User: The target is an Rpn family recombination-promoting nuclease/putative transposase from Limosilactobacillus.

Target sequence: MTSEISIQDDFVFGSVMSNKRLCQQLIQLILPELKIDRIEFPTVQKAVQETQFSHGVRFDVYTKDQDGVVYEIDMQVRHTRGLPQRVRYYQGRIDSEMMKHGQEYASLRRSYVIFICPFDPFNLGRHRYDFANYCQQDQTLALGDGRTAIFLNTKEGAGD

Starting minibinder sequence: MTREEYLELARRFMEWVREEIQEMIDEANAIDPFSPASIAYPRALLDLAAALDLLTRIEVADN

The two are predicted to dock like this:
């Protein structure tokens, strides 16, 4: 029995998550502490390129809730190099989308970049990894910048 | 949210995922039961459903 997710799972994920109800419920299950009343209709395979000379990105599923909080959800089919750097780049492009019209920096809303992986992306045996910015000299102090990256490990291997 | 609320949301979510998946399979089959979509969809959709089901169970353990 193989537990390998095919490349078509990325395509199918986008198709299923284009359903607003399913997308909102998935986000609410991933983030049960949030109160999400409604979301915009999800954009599937959202292309973002700042200039013709910059690296373009394509978000699998992208949406906002009633408060302007951004959720980007990506089905990461294969373990590739540079995944942490991809998170950083995605976060930058999300912020650029929020700040297009001279808004104050303090008005930036929270963003969640979520990767669903059929492999353990960090090989620590966890099913979930949440990353946020904290002060190195006092790790009880969060920066509070509103950026969160979440990796969900959906592979439950027997080790075989 | 409470554990009971989470479990109910997870149950409803998986019911609706399964319904959406079945509708996608039926629609593809109605157009062409031998198309690449009709052949590939069931496996991909079952894999997706299994991944989402596992995800909902992991989140229960964390709450």
């Amino acid at each position: 029995m193989t537990s390998e997710i095919s490349i078509q799972d990325d395509f199918v994920f986008g198709s299923v998550m284009s359903n607003k109800r399913l997308c909102q419920q998935l986000i609410q299950l991933i983030l049960p502490e949030l109160k999400i009343d409604r979301i915009e209709f999800p954009t599937v395979q959202k292309a973002v390129q700042e200039t013709q000379f910059s690296h373009g990105v394509r978000f699998d599923v992208y949406t906002k809730d009633q408060d302007g909080v951004v959720y980007e959800i990506d089905m990461q089919v294969r373990h590739t190099r540079g995944l942490p750097q991809r998170v950083r780049y995605y976060q930058g492009r999300i912020d650029s989308e929020m700040m297009k019209h001279g808004q104050e920096y303090a008005s930036l809303r929270r963003s969640y970049v979520i990767f669903i992986c059929p492999f353990d992306p960090f090989n620590l045996g966890r099913h979930r990894y949440d990353f946020a910015n904290y002060c190195q000299q006092d790790q009880t102090l969060a920066l509070g910048d509103g950026r969160t990256a979440i990796f969900l490990n959906t592979k439950e291997g027997a080790g075989d | 949210m409470t554990r009971e609320e989470y479990l109910e949301l997870a149950r409803r979510f998986m019911e609706w995922v399964r319904e959406e998946i079945q509708e996608m399979i039926d629609e593809a089959n109605a157009i062409d039961p031998f198309s690449p979509a009709s052949i590939a969809y069931p496996r991909a959709l079952l894999d997706l459903a299994a991944a989402l089901d596992l995800l909902t169970r992991i989140e229960v353990a964390d709450n």

All structures and effects on binding here are computed predictions, not measurements.

What does M1H do to the binder?

Model: M1H is predicted to be strongly deleterious. In the parent sequence, M1 lies in a loop against target Q28 and P32, with a backbone hydrogen bond to P32. The variant has no reliable bound structure. Histidine keeps the same backbone, so the problem may be the fit of its rigid, polar ring.

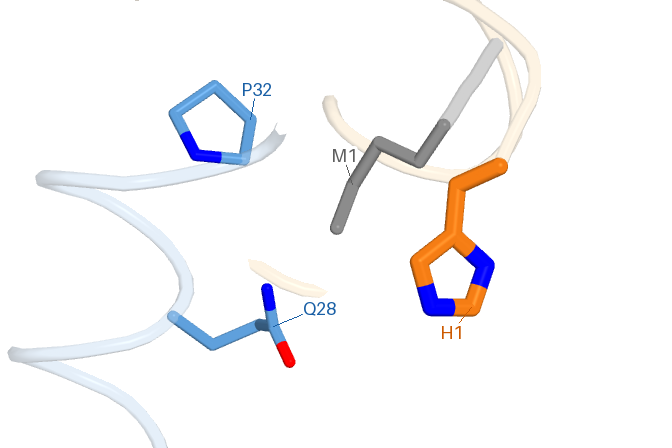
M1H laid onto the parent pose near target Q28 and P32, with the old side chain gray, the new one orange and target residues blue. In every panel, a dashed line is a polar contact in that particular model; some don't hold up in repeat predictions, and the text doesn't count them.

User: How does I58N fare in the binder's second helix?

Model: Predicted binding is much weaker with I58N. Isoleucine rests against H127 on a target strand, whereas the variant cannot be placed with confidence. Asparagine is smaller and polar, and probably covers that ring poorly.

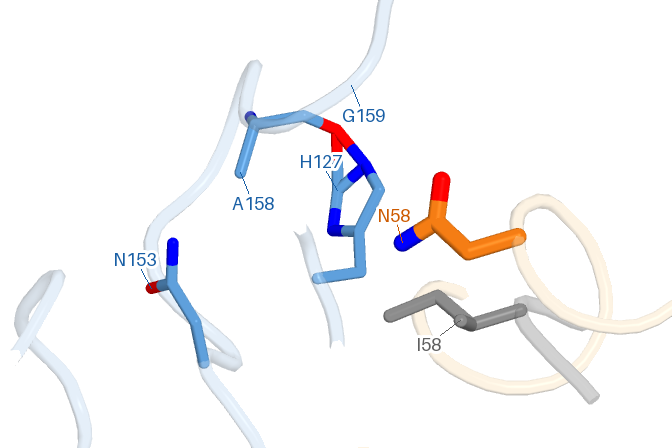
I58N beside target H127 and N153.

User: What about F13W in the first helix?

Model: F13W is predicted to be highly damaging. F13 sits among target M17, L22, Q25, L26 and L29, a mostly hydrophobic helical patch. The variant's binding mode is uncertain, but tryptophan's double ring may be too large for this space.

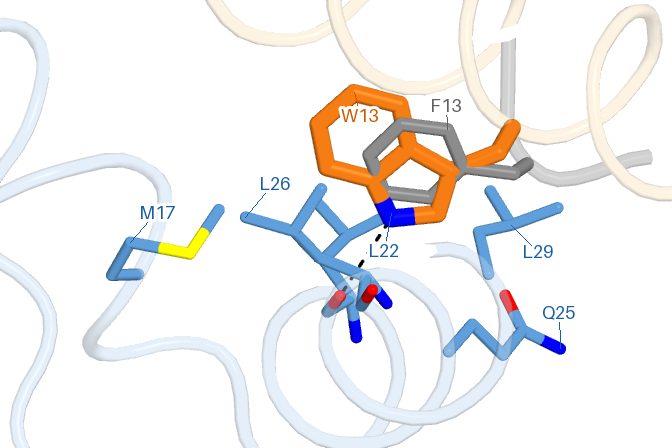
F13W among target M17, L22, Q25, L26 and L29.

User: And L9R together with V17I?

Model: The L9R and V17I variant has far weaker predicted binding. On the parent's first helix, L9 touches target Q25, Q28 and L29, and V17 touches target L22. No dependable complex emerges for the variant. Putting a charge against target L29 seems harsher than adding one carbon to valine, but the two effects cannot be separated.

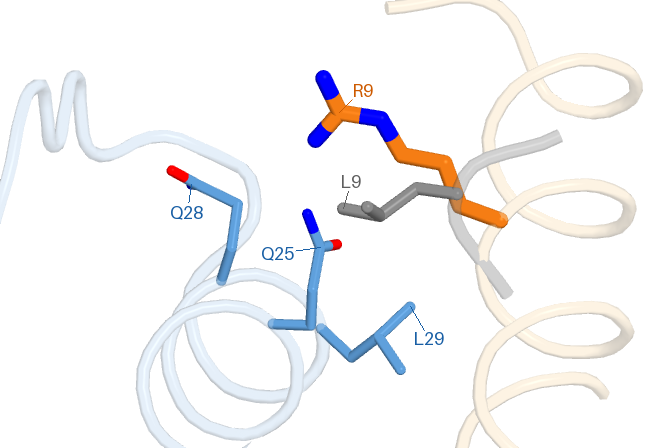
L9R with target Q25, Q28 and L29.

User: What happens with Y6Q and Y41R?

Model: Together, Y6Q and Y41R are predicted to be severely deleterious. Y6, on the first helix, covers target L29 and P32, while Y41, on the second, meets target F11 and V12. The new contacts are unresolved. Both changes replace an aromatic ring with a flexible polar or charged chain opposite nonpolar surface, so either could be responsible.

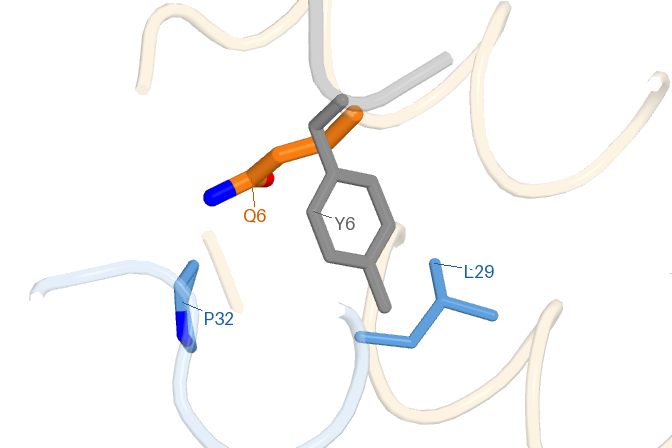
Y6Q near target L29 and P32.

User: How about A44I with L54D?

Model: Predicted binding is much weaker for A44I with L54D. In the parent's second helix, A44 contacts target Q8, and L54 contacts target T154 and E156. The variant lacks a trustworthy pose. Isoleucine might crowd the interface, or aspartate might be repelled by target E156.

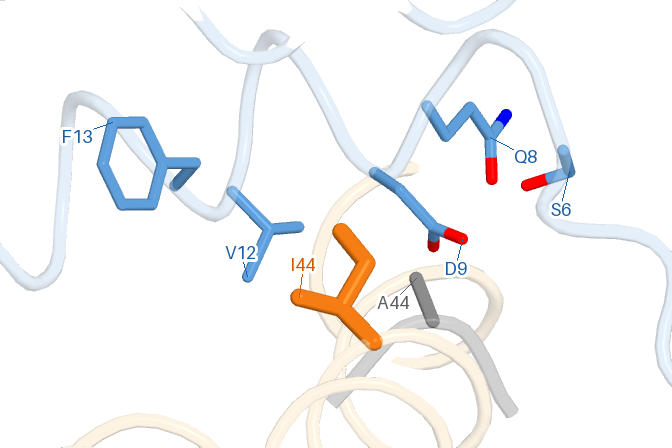
A44I laid onto the parent pose near target Q8, D9 and V12.

User: What does L54H do alone?

Model: L54H is predicted to be strongly damaging. Histidine gives up leucine's contacts with target T154 and E156 to lie against target H127 and hydrogen bond with it. Elsewhere, binder M1, F13 and L48 lose their packing against target P32, M17 and V16, respectively. The new hydrogen bond apparently cannot offset looser packing across the interface.

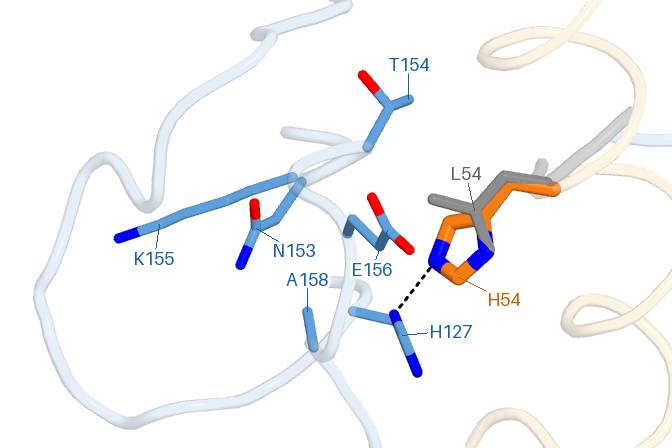
L54H with target H127, T154 and E156.

User: What about E20Q plus Y41M?

Model: E20Q plus Y41M makes predicted binding far weaker. Binder E20 originally touches target L22, and binder Y41 touches target F11 and V12. Where the replacements would sit is unclear. Losing the charge, the aromatic ring or both could matter, and the contacts do not say which.

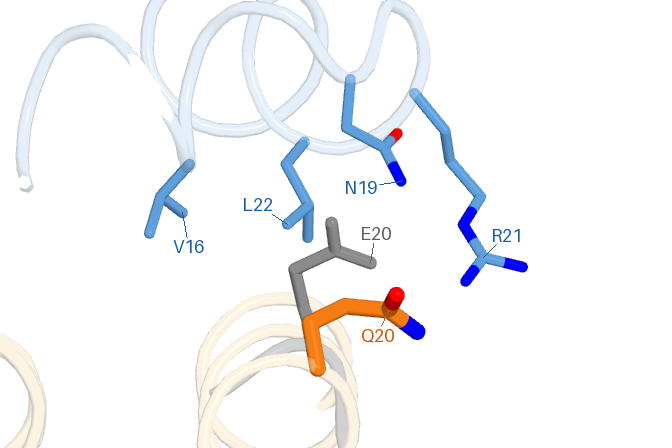
E20Q laid onto the parent pose near target N19, R21 and L22.

User: And L55D?

Model: L55D is predicted to be highly deleterious. From the second helix, L55 reaches target L26, I116, L152 and T154, a largely nonpolar surface spanning helix and strands. The variant yields no convincing complex. Burying aspartate here would probably strip water from its charge without supplying a partner.

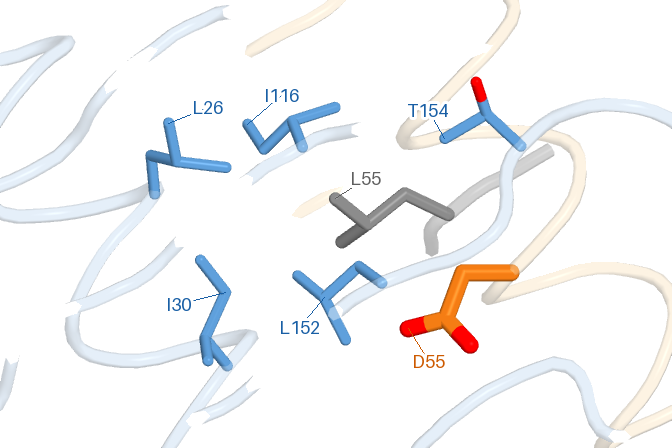
L55D laid onto the parent pose among target L26, I116, L152 and T154.

User: How does F13M fare with D62V?

Model: With F13M and D62V, predicted binding is much weaker. The bound arrangement is uncertain. Methionine is hydrophobic but lacks the flat ring that F13 sets among target L22, L26 and L29. Binder D62 has no consistent target contact, which points toward F13M, although valine could also unsettle the end of the second helix.

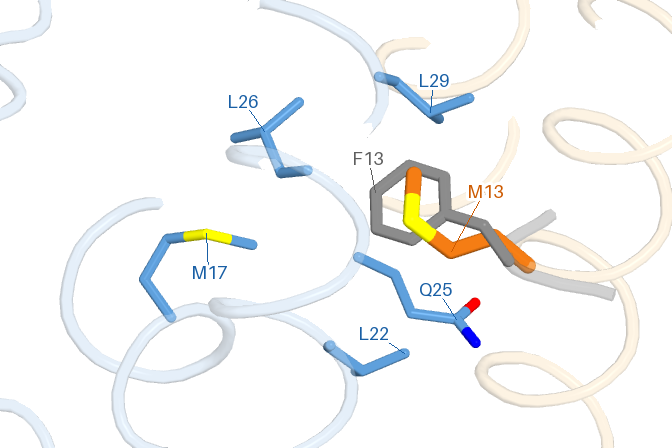
F13M surrounded by target M17, L22, Q25, L26 and L29.

User: What about F13A with E59D?

Model: The F13A and E59D pair is predicted to be severely damaging. No reliable placement is found. Alanine removes the ring from the patch around target L26, and aspartate shortens the side chain that forms a salt bridge with target R128. An unfilled hydrophobic patch is a plausible cause, but neither change is isolated.

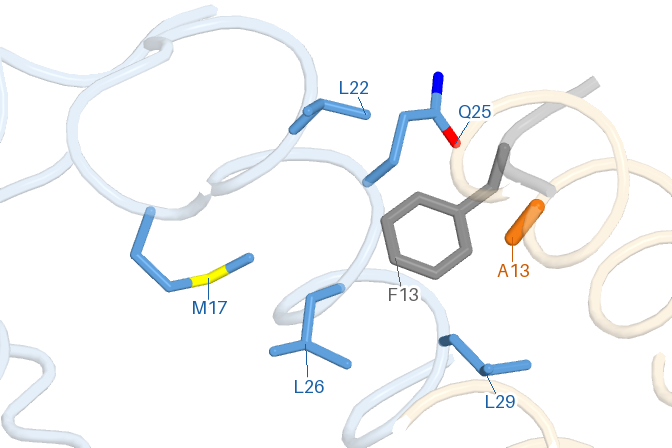
F13A facing target M17, L22, Q25, L26 and L29.

User: And Y6L with D62E?

Model: Y6L with D62E gives far weaker predicted binding. The variant's contacts cannot be assigned confidently. Leucine may lack the reach and flat face that Y6 offers target L29 and P32. D62E keeps the charge at a position without a regular partner, so it seems milder, though it may contribute.

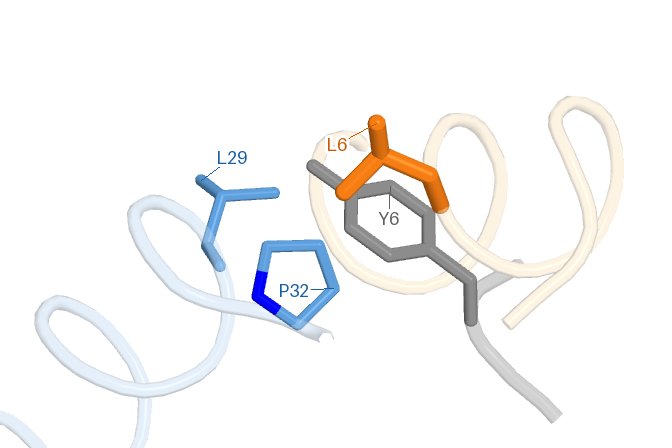
Y6L beside target L29 and P32.

User: What do R43K and A51I do?

Model: R43K with A51I is predicted to be deleterious, though less so than the preceding variants. On the second helix, R43 and A51 only graze target S6 and T154, respectively. K43 forms a salt bridge with target D9, and I51 reaches target I116.

However, the binder shifts. It gains contacts with target N19, L29 and H127, while its F13, W16 and E20 lose target M17, Q25 and L22, respectively. The local gains may come at the expense of the first helix's fit.

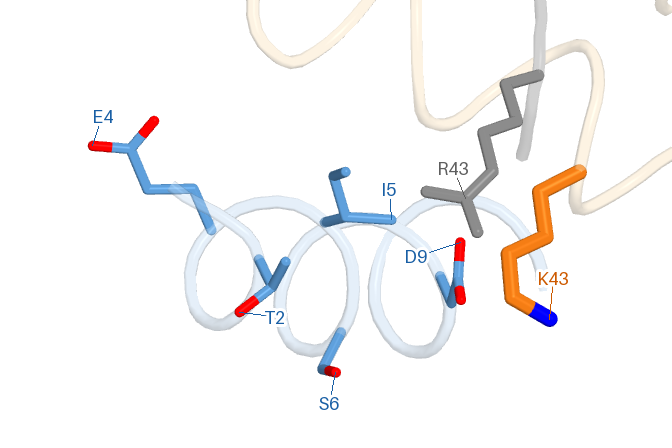
R43K near target S6 and D9.

User: How does E59L fare?

Model: E59L is predicted to be strongly advantageous, and this variant becomes the parent sequence. Near the end of the second helix, glutamate's salt bridge with target R128 gives way to leucine packing against target L29 and I30. Binder L52 loses its contact with target L26. Covering nonpolar surface is probably worth more here than an ion pair that must compete with water.

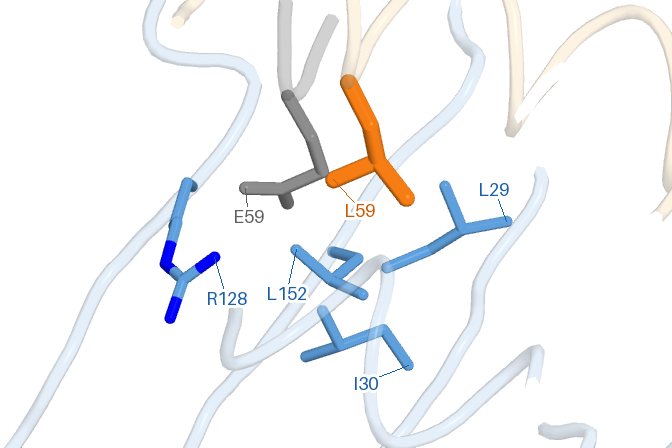
E59L with target L29, I30, R128 and L152.

User: On that parent, what about L9V and M24R?

Model: L9V with M24R is predicted to be neutral, so the parent sequence keeps only E59L. The shorter V9 retains target Q28 and L29 but loses Q25. M24 lies against target S15 and V16, and R24 keeps the V16 contact while hydrogen bonding to S15, including its backbone. Binder V17 loses target L22. The gains and losses may cancel, or each may be small.

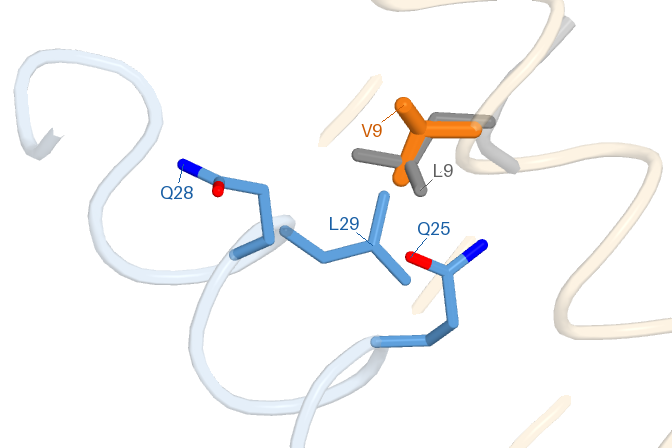
L9V alongside target Q25, Q28 and L29.

User: What happens with W16N and A51Y?

Model: W16N with A51Y is predicted to be beneficial, and both join E59L in the parent sequence. On the first helix, W16 rests against target R21 and Q25, whereas N16 hydrogen bonds to Q25.

A51 has no stable contact, but Y51 reaches target I7, M75, I116 and T154, and hydrogen bonds to T154 and the backbone of target C117. Binder L59 also picks up target L152. Tyrosine appears to fill unused space while satisfying its hydroxyl, though the benefit cannot be assigned to either change alone.

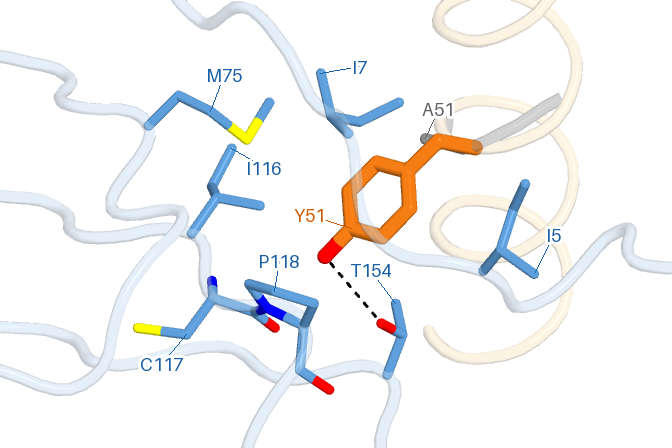
A51Y among target I7, M75, I116, C117 and T154.

User: Which design ranks best overall, and what does this target want from a binder?

Model: The best design carries W16N, A51Y and E59L, and its predicted binding is much stronger than that of the starting sequence.

Final sequence: MTREEYLELARRFMENVREEIQEMIDEANAIDPFSPASIAYPRALLDLAAYLDLLTRILVADN

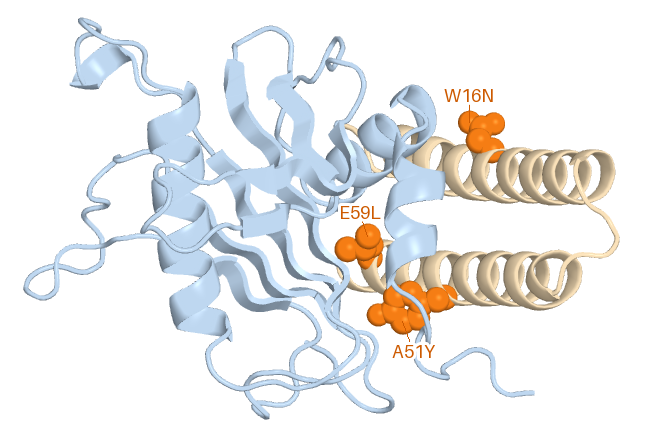
The whole final complex, with the target pale blue, the binder pale orange and the side chains changed by W16N, A51Y and E59L as orange spheres.

The predictions favor a broad hydrophobic face spread over both binder helices. Binder M1, Y6, L9 and F13 cover the target from M17 to P32. Phenylalanine is preferred at 13 and tyrosine at 6, although most of their replacements come paired with another change. Position 9 accepts valine, at least alongside M24R.

On the second helix, Y41, A44, L45 and L48 gather around target V12, and L54, L55 and I58 cover the region around target I116, H127, L152 and T154. The clearest gain comes from leucine at binder position 59, facing target L29. Tyrosine at 51, combining packing with hydrogen bonds, is favored together with a small polar asparagine at 16.

The predictions argue against polar or charged replacements at binder positions 1, 54, 55 and 58, and against a larger ring at 13. They also disfavor variants that gain a hydrogen bond or salt bridge while loosening the packing around binder F13.